Shaping a minibinder against a secreted Venturia protein

A tryptophan, with its broad indole ring, is the landmark of this site on a secreted protein from Venturia. It follows a cysteine in a loop, with a tyrosine from another loop nearby. The binder is a helical protein of 82 residues. All structures and binding effects described here are computed predictions, and none is an experimental finding.

Target sequence: MKATVTIPLLLGSLAASTHAIGIRFCTDANFHGTCGTYNLPRNTCWNVPRPANDKISSLDTLGANCIFYKDAYCKGPSFKANGKKPTIPANMNDKISSVKCT

Starting binder: PPPSARERLERLIEELRRLPDAPSPALRRIARQLFEILQRNGPSERLREAFDRLQQRIFGNNPDNPEAIRLYARISAAIAAQ

Predicted starting complex, target first:
């Protein structure tokens, strides 16, 4: 499904971003490889879906402040990001399993 | 006899599997039932499986369902606190 115009028609949805945000993941560094945008809740731990789990090599938080975790349910080693990360810290590259964003 | 927590979880997992790739009003009910099982029986591997499937359906198909998202967030916090 291509990018349809679902966004601008939902006036309450502009405010609905108070509970959900989009972030972008790519499987290779520098936003190469296979990329996808994922909707996830604010202020709540979100587990990276299994096809993307442990494969993230670059990411863009699209303006959100996020903490990325090695283990599911926001456990284990972590790092913070806001904005584009063309590379992931070496100890976390291809090891991200969950994220919590504000 | 009433169904066990395991039997209820298997039914929820199957129901989640059958949902179309489209918004569904059933997600709020499923989230509520999953939360009730968590509250009564605590976390389990099957509950985590059901929760992962619920997450995929909410954020893949219906990100503008605020009540389902609220219930999801409560379940996530409860599992993480374990």
């Amino acid at each position: 499904m291509k990018a349809t115009v679902t966004i601008p028609l939902l006036l309450g949805s502009l405010a609905a971003s108070t509970h959900a945000i989009g972030i972008r993941f790519c499987t290779d560094a520098n936003f190469h490889g296979t990329c996808g945008t994922y909707n996830l809740p604010r202020n709540t731990c979100w587990n990276v879906p299994r096809p993307a789990n442990d494969k993230i090599s670059s990411l863009d938080t699209l303006g959100a402040n996020c903490i990325f975790y090695k283990d599911a349910y926001c456990k284990g080693p972590s790092f913070k990001a806001n904005g584009k990360k063309p590379t992931i810290p070496a100890n976390m590259n291809d090891k991200i399993s969950s994220v919590k964003c504000t | 006899p009433p169904p066990s927590a395991r039997e209820r979880l298997e039914r929820l997992i199957e129901e989640l599997r059958r949902l179309p790739d489209a918004p569904s009003p059933a997600l709020r009910r499923i989230a509520r039932q999953l939360f009730e099982i968590l509250q009564r029986n605590g976390p389990s591997e099957r509950l985590r499986e059901a929760f992962d499937r619920l997450q995929q359906r909410i954020f893949g198909n219906n990100p503008d369902n605020p009540e389902a998202i609220r219930l999801y967030a409560r379940i996530s916090a409860a599992i993480a606190a374990q």

At the start, the binder's third helix lays Phe59 against target Asn39, Leu40, Pro41 and Trp46, Gln55 against Trp46 and Asn47, and Arg48 and Phe51 against Tyr73. Its fourth helix hydrogen-bonds to the backbone of target Cys45 through Tyr72 and Ser76. Every swap below is in the binder, and each mutant is made from and compared with the template, the best design so far.

The first mutant changes Gln39 to Ala, and it seems from the prediction to bind less strongly than the template. Gln39, in the second helix, has no lasting contact with the target, yet the mutant cannot be placed with confidence. The contacts do not explain the loss.

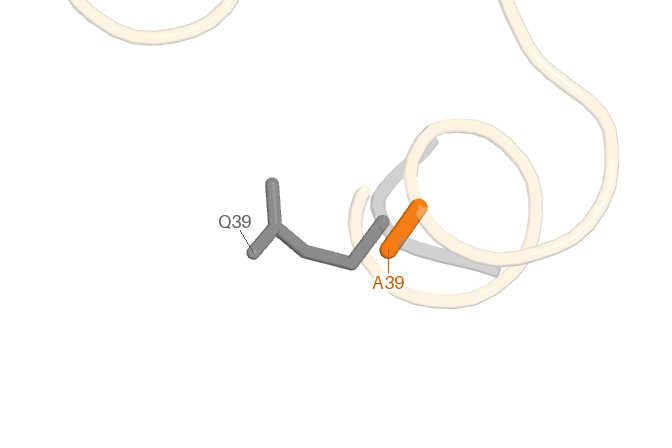
Gln39 to Ala on the earlier pose, with the old side chain gray and the new one orange; target residues, blue in close-ups, are too distant to appear. In every panel, a dashed line is a polar contact in that particular model; the text goes by what most predictions agree on, which may be fewer bonds.

With Asp64 to Leu, the binder may well bind more avidly, according to the model. The aspartate, in the loop between the third and fourth helices, has no steady partner, while leucine grazes target Ala20. A greasy side chain plausibly suits that methyl group better than a charge, though the contact is thin evidence. This mutant becomes the template.

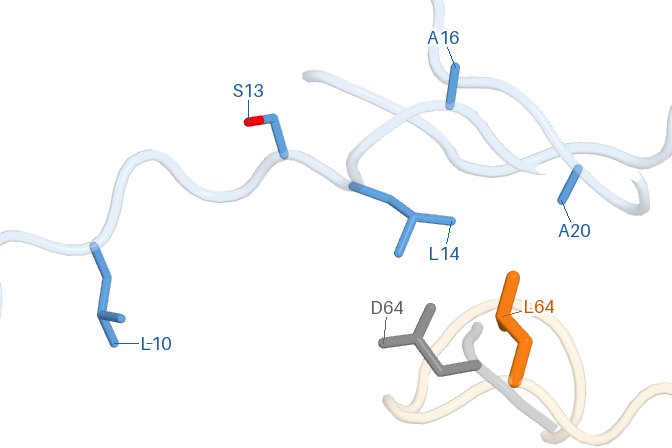
Asp64 to Leu, with target Leu10, Ser13, Leu14, Ala16 and Ala20.

Phe35 to Leu and Ser76 to Gln are assessed together, and the mutant is predicted to bind more strongly. Position 35, in the second helix, stays clear of the target either way. Gln76 keeps the serine's hydrogen bond to the Cys45 backbone and, being longer, also rests against target Thr44, Cys45 and Tyr73. That added packing is a plausible cause, but neither swap is tested alone. Both are carried forward.

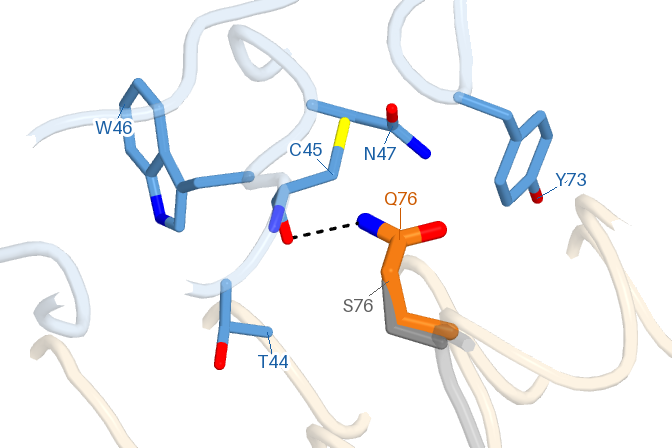
Ser76 to Gln, with target Thr44, Cys45, Trp46, Asn47 and Tyr73.

Gln39 to Ala is tried again on the new template, and per the model, binding moves sharply downward. As before, the glutamine has no stable target contact and the mutant's placement is uncertain. Any role it plays is presumably indirect, perhaps within the binder's own fold.

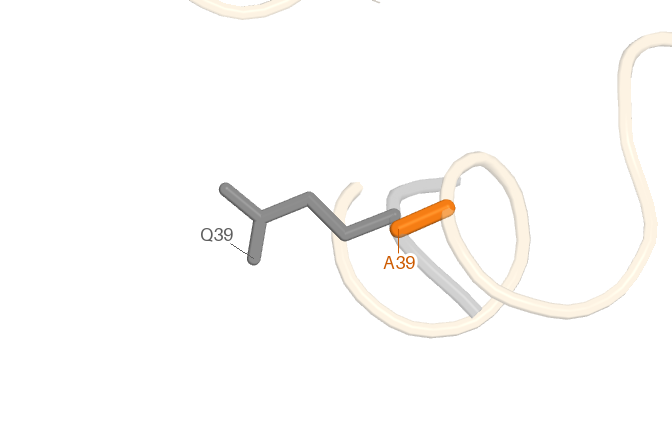
Gln39 to Ala on the earlier pose, with no target residue near enough to draw.

Ala73 to Asn is worth a look, because it is predicted to impair binding severely. The binder's alanine, in the fourth helix, sits against target Thr44, and with asparagine no reliable pose emerges. The space may be too tight for a larger, polar group.

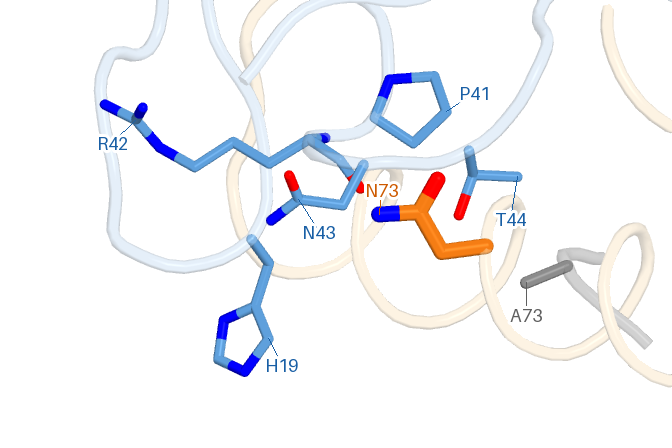
Ala73 to Asn on the earlier pose, near target Pro41, Asn43 and Thr44.

Taken alone, Gln55 to Met is expected to make binding far less tight. The glutamine lies against target Trp46 and hydrogen-bonds to the backbone of Asn47. Methionine has similar reach but no amide, and the model cannot settle on a pose, which suggests that the hydrogen bond matters.

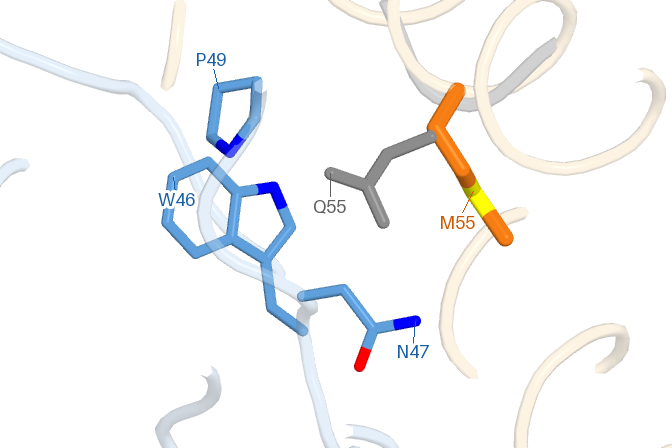
Gln55 to Met on the earlier pose, with target Trp46, Asn47 and Pro49.

The Gln55 to Asn mutant seems, by computation, to bind much less strongly than the template. It too lacks a dependable pose. Asparagine keeps the amide but is one methylene shorter, so it may fail to reach the Asn47 backbone or to cover Trp46.

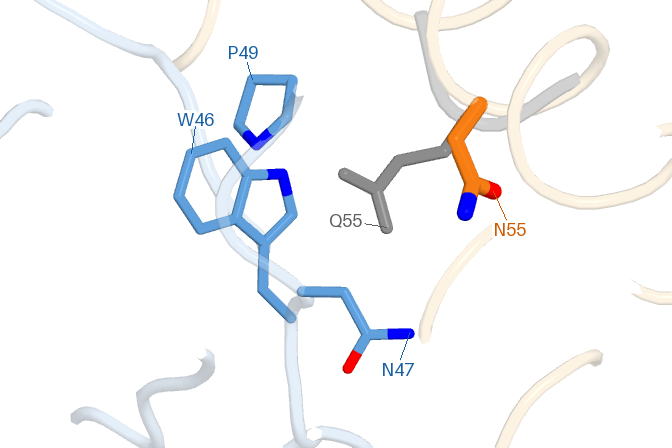
Gln55 to Asn on the earlier pose, with target Trp46, Asn47 and Pro49.

With Gln76 to Glu, the binder is predicted to hold the target far less avidly. The glutamine's packing and its bond to Cys45 give way to an uncertain pose. Glutamate has almost the same shape, but its carboxylate cannot donate a hydrogen bond to a backbone carbonyl, and burying its charge is probably costly.

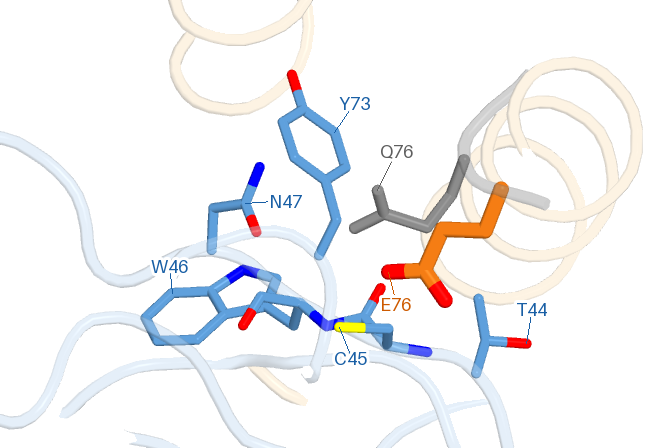
Gln76 to Glu on the earlier pose, with target Thr44, Cys45 and Tyr73.

Arg48 to Gln and Tyr72 to Leu are evaluated as a pair, and computed binding is much weaker. In the template, Arg48 only brushes target Tyr73, whereas Tyr72 leans on Pro41 and Thr44 and bonds to the Cys45 backbone. The mutant has no trustworthy pose. Losing the tyrosine's ring and hydroxyl looks the likelier cause, although the pair cannot separate the two swaps.

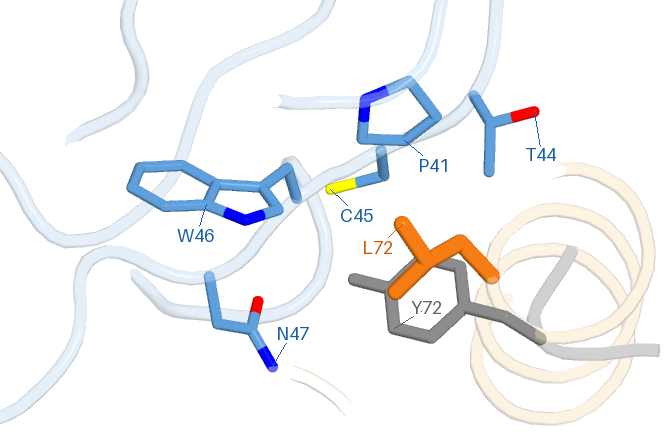
Tyr72 to Leu on the earlier pose, with target Pro41, Thr44 and Cys45.

After Ile69 to Met and Tyr72 to Phe, modelled binding moves downward. In the fourth helix, Ile69 skims target His19 and Pro41, while Met69 rests on Thr18. Phe72 still meets Thr44 but loses Pro41 and, lacking a hydroxyl, the bond to Cys45. A salt bridge from binder Glu49 to target Arg50 also disappears. The ring may preserve part of the fit, but the blame cannot be divided between the swaps.

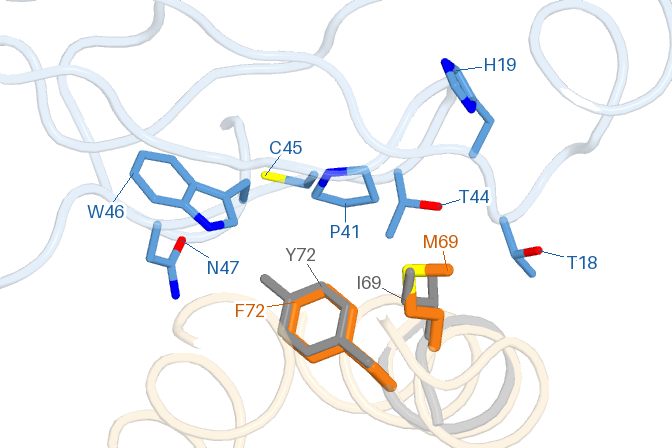
Ile69 to Met and Tyr72 to Phe, with target Thr18, His19, Pro41, Thr44 and Cys45.

Tyr72 to Ile is informative, because the model has it greatly impairing binding. No convincing pose remains. Isoleucine is hydrophobic, but it offers neither a flat ring for Pro41 and Thr44 nor a hydroxyl for Cys45, so greasiness alone appears insufficient here.

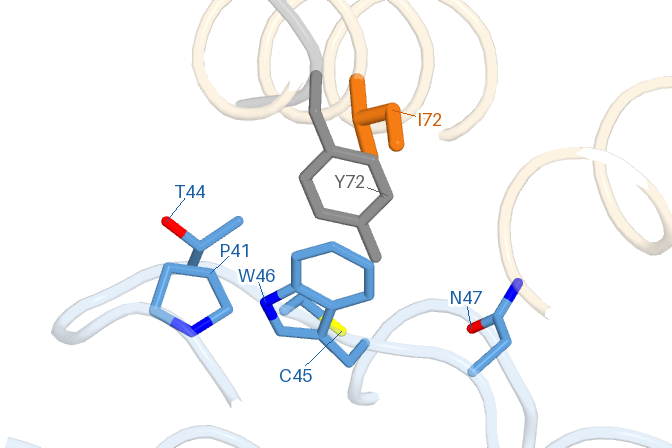
Tyr72 to Ile, with target Pro41, Thr44 and Cys45.

On its own, the Gln76 to Tyr mutant is predicted to bind far less tightly. Its position on the target is unresolved. Tyrosine can donate a hydrogen bond, as serine and glutamine can, but its rigid ring is probably too bulky to sit among target Thr44, Cys45 and Tyr73 with the hydroxyl suitably aimed.

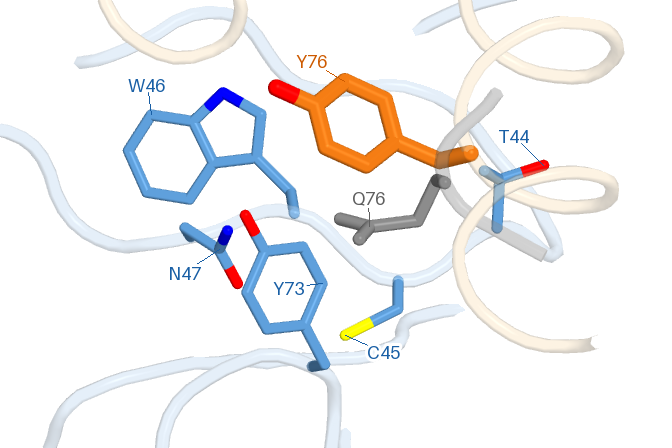
Gln76 to Tyr on the earlier pose, with target Thr44, Cys45 and Tyr73.

It seems from the model that the Gln55 to Phe mutant binds much less strongly. A ring might in principle stack on target Trp46, but this one cannot bond to the Asn47 backbone, and no firm pose is found. Taken with methionine and asparagine, it implies that the position needs both the amide and the length of glutamine.

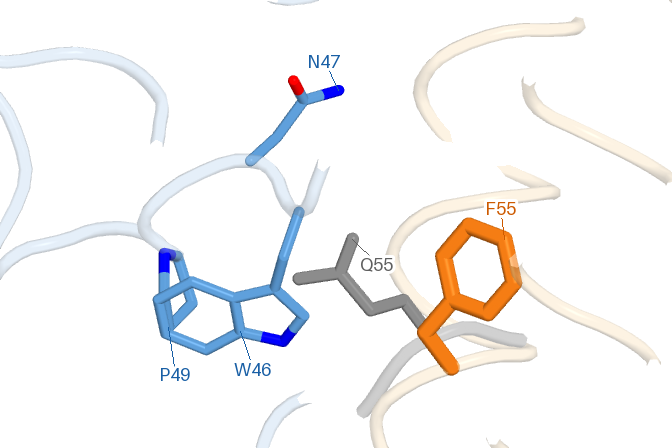
Gln55 to Phe on the earlier pose, with target Trp46, Asn47 and Pro49.

With Tyr72 to Asp, predicted binding is far less avid. The binder adopts a different pose, in which the aspartate lies against target Tyr38, Trp46 and Pro49 and hydrogen-bonds to Trp46. These contacts apparently do not make up for the tyrosine's hold on Pro41, Thr44 and Cys45, which a short, charged side chain is ill suited to reproduce.

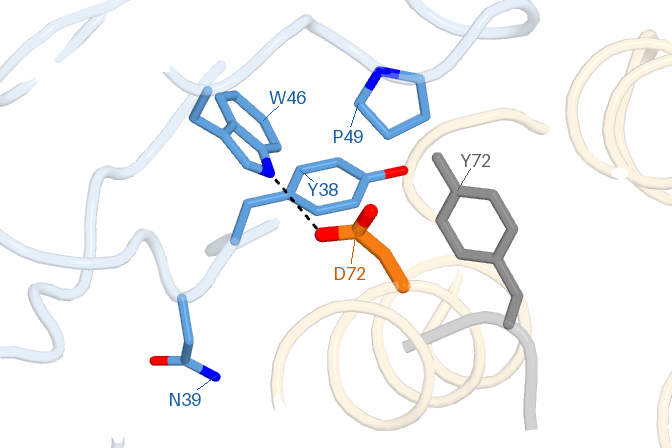
Tyr72 to Asp, with the old binder laid onto the new pose, near target Tyr38, Asn39, Trp46 and Pro49.

When Asn62 to Pro is assessed, the mutant is predicted to bind more strongly than the template. Both residues make only glancing contact with target Asn39, so the contacts do not account for the gain. Proline restricts the backbone and may hold the loop between the third and fourth helices in a useful shape. The swap joins the template.

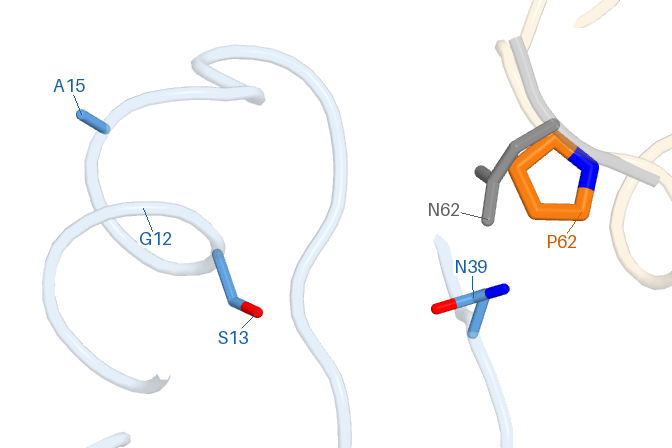
Asn62 to Pro, with target Gly12, Ser13, Ala15 and Asn39.

Per the model, binding after Gln56 to Arg stays about where it was. The glutamine, in the third helix, has no regular partner, and arginine brings a positive charge close to target Arg50. Water and side-chain flexibility may soften the repulsion. The template keeps Gln56.

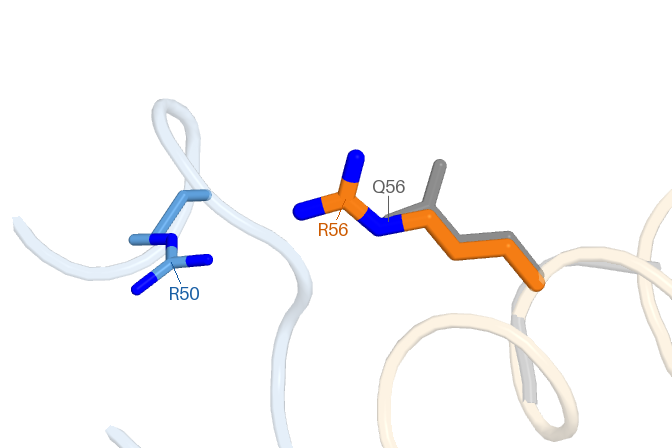
Gln56 to Arg, with target Arg50.

Glu49 to Asp with Phe51 to Val deserves a look, because the pair is predicted to impair binding greatly. Both swaps shorten side chains in the third helix. Asp49 no longer forms the salt bridge with target Arg50, and Val51 leaves target Tyr73, which the phenylalanine ring had covered. Binder Gln76 also loses its bond to Cys45. Reach probably matters, though either swap could be chiefly responsible.

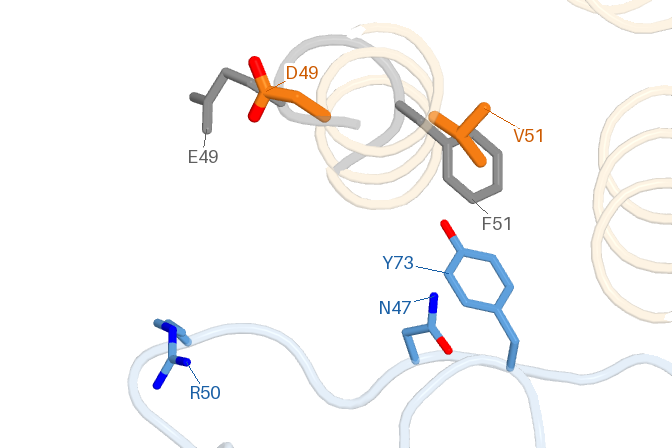
Glu49 to Asp and Phe51 to Val, with target Asn47, Arg50 and Tyr73.

By itself, Leu38 to Ala may well make binding less tight, the model indicates. Neither residue at this second-helix position engages the target, yet the bond from binder Gln76 to Cys45 is lost. The leucine may help brace the helices that present the binding side chains.

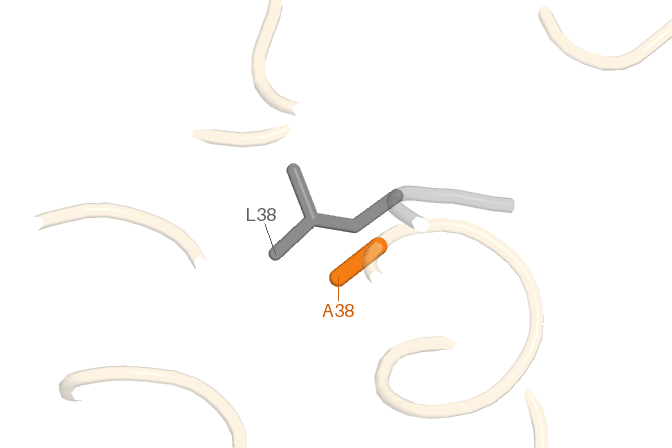
Leu38 to Ala, with no target residue near enough to draw.

The best design overall carries Phe35 to Leu, Asn62 to Pro, Asp64 to Leu and Ser76 to Gln. It is predicted to bind far better than the start, with a confidently modelled interface in which Leu64 now rests on target Asn39 and Pro66 on His19.

Final binder: PPPSARERLERLIEELRRLPDAPSPALRRIARQLLEILQRNGPSERLREAFDRLQQRIFGNPPLNPEAIRLYARIQAAIAAQ

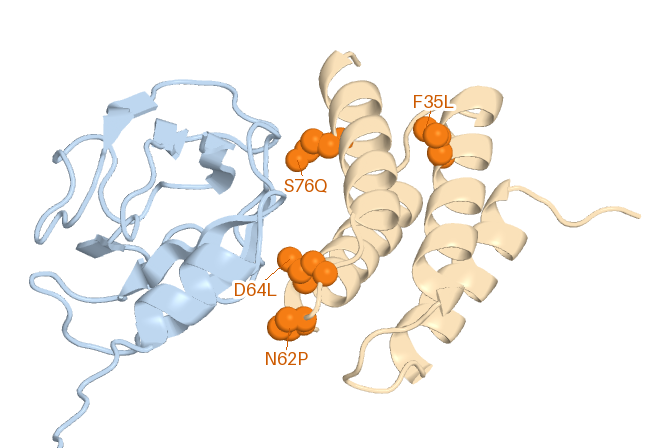
The final complex, with the target pale blue, the binder pale orange and the side chains that differ from the start as orange spheres.

For this target, the predictions favor a binder that hydrogen-bonds to the backbone on either side of Trp46 and packs closely around those bonds. Binder Gln55 serves Asn47, while Tyr72 and Gln76 serve Cys45, with the ring of Tyr72 covering Pro41 and Thr44. Position 73 should stay small against Thr44. Phe51 and Ile79 supply nonpolar surface for target Tyr73, and Glu49 reaches Arg50, although none of these is tested alone. Phe59 on the patch from Asn39 to Trp46 and the backbone bond from Ala80 to Lys75 complete the main contacts, but are never varied.

The predictions also favor proline at binder position 62 and leucine at 64, and keeping Leu38 and Gln39 away from the interface. They argue against negative charge at 72 or 76, a bulky ring at 76, a shorter or nonpolar side chain at 55, and giving up the tyrosine at 72.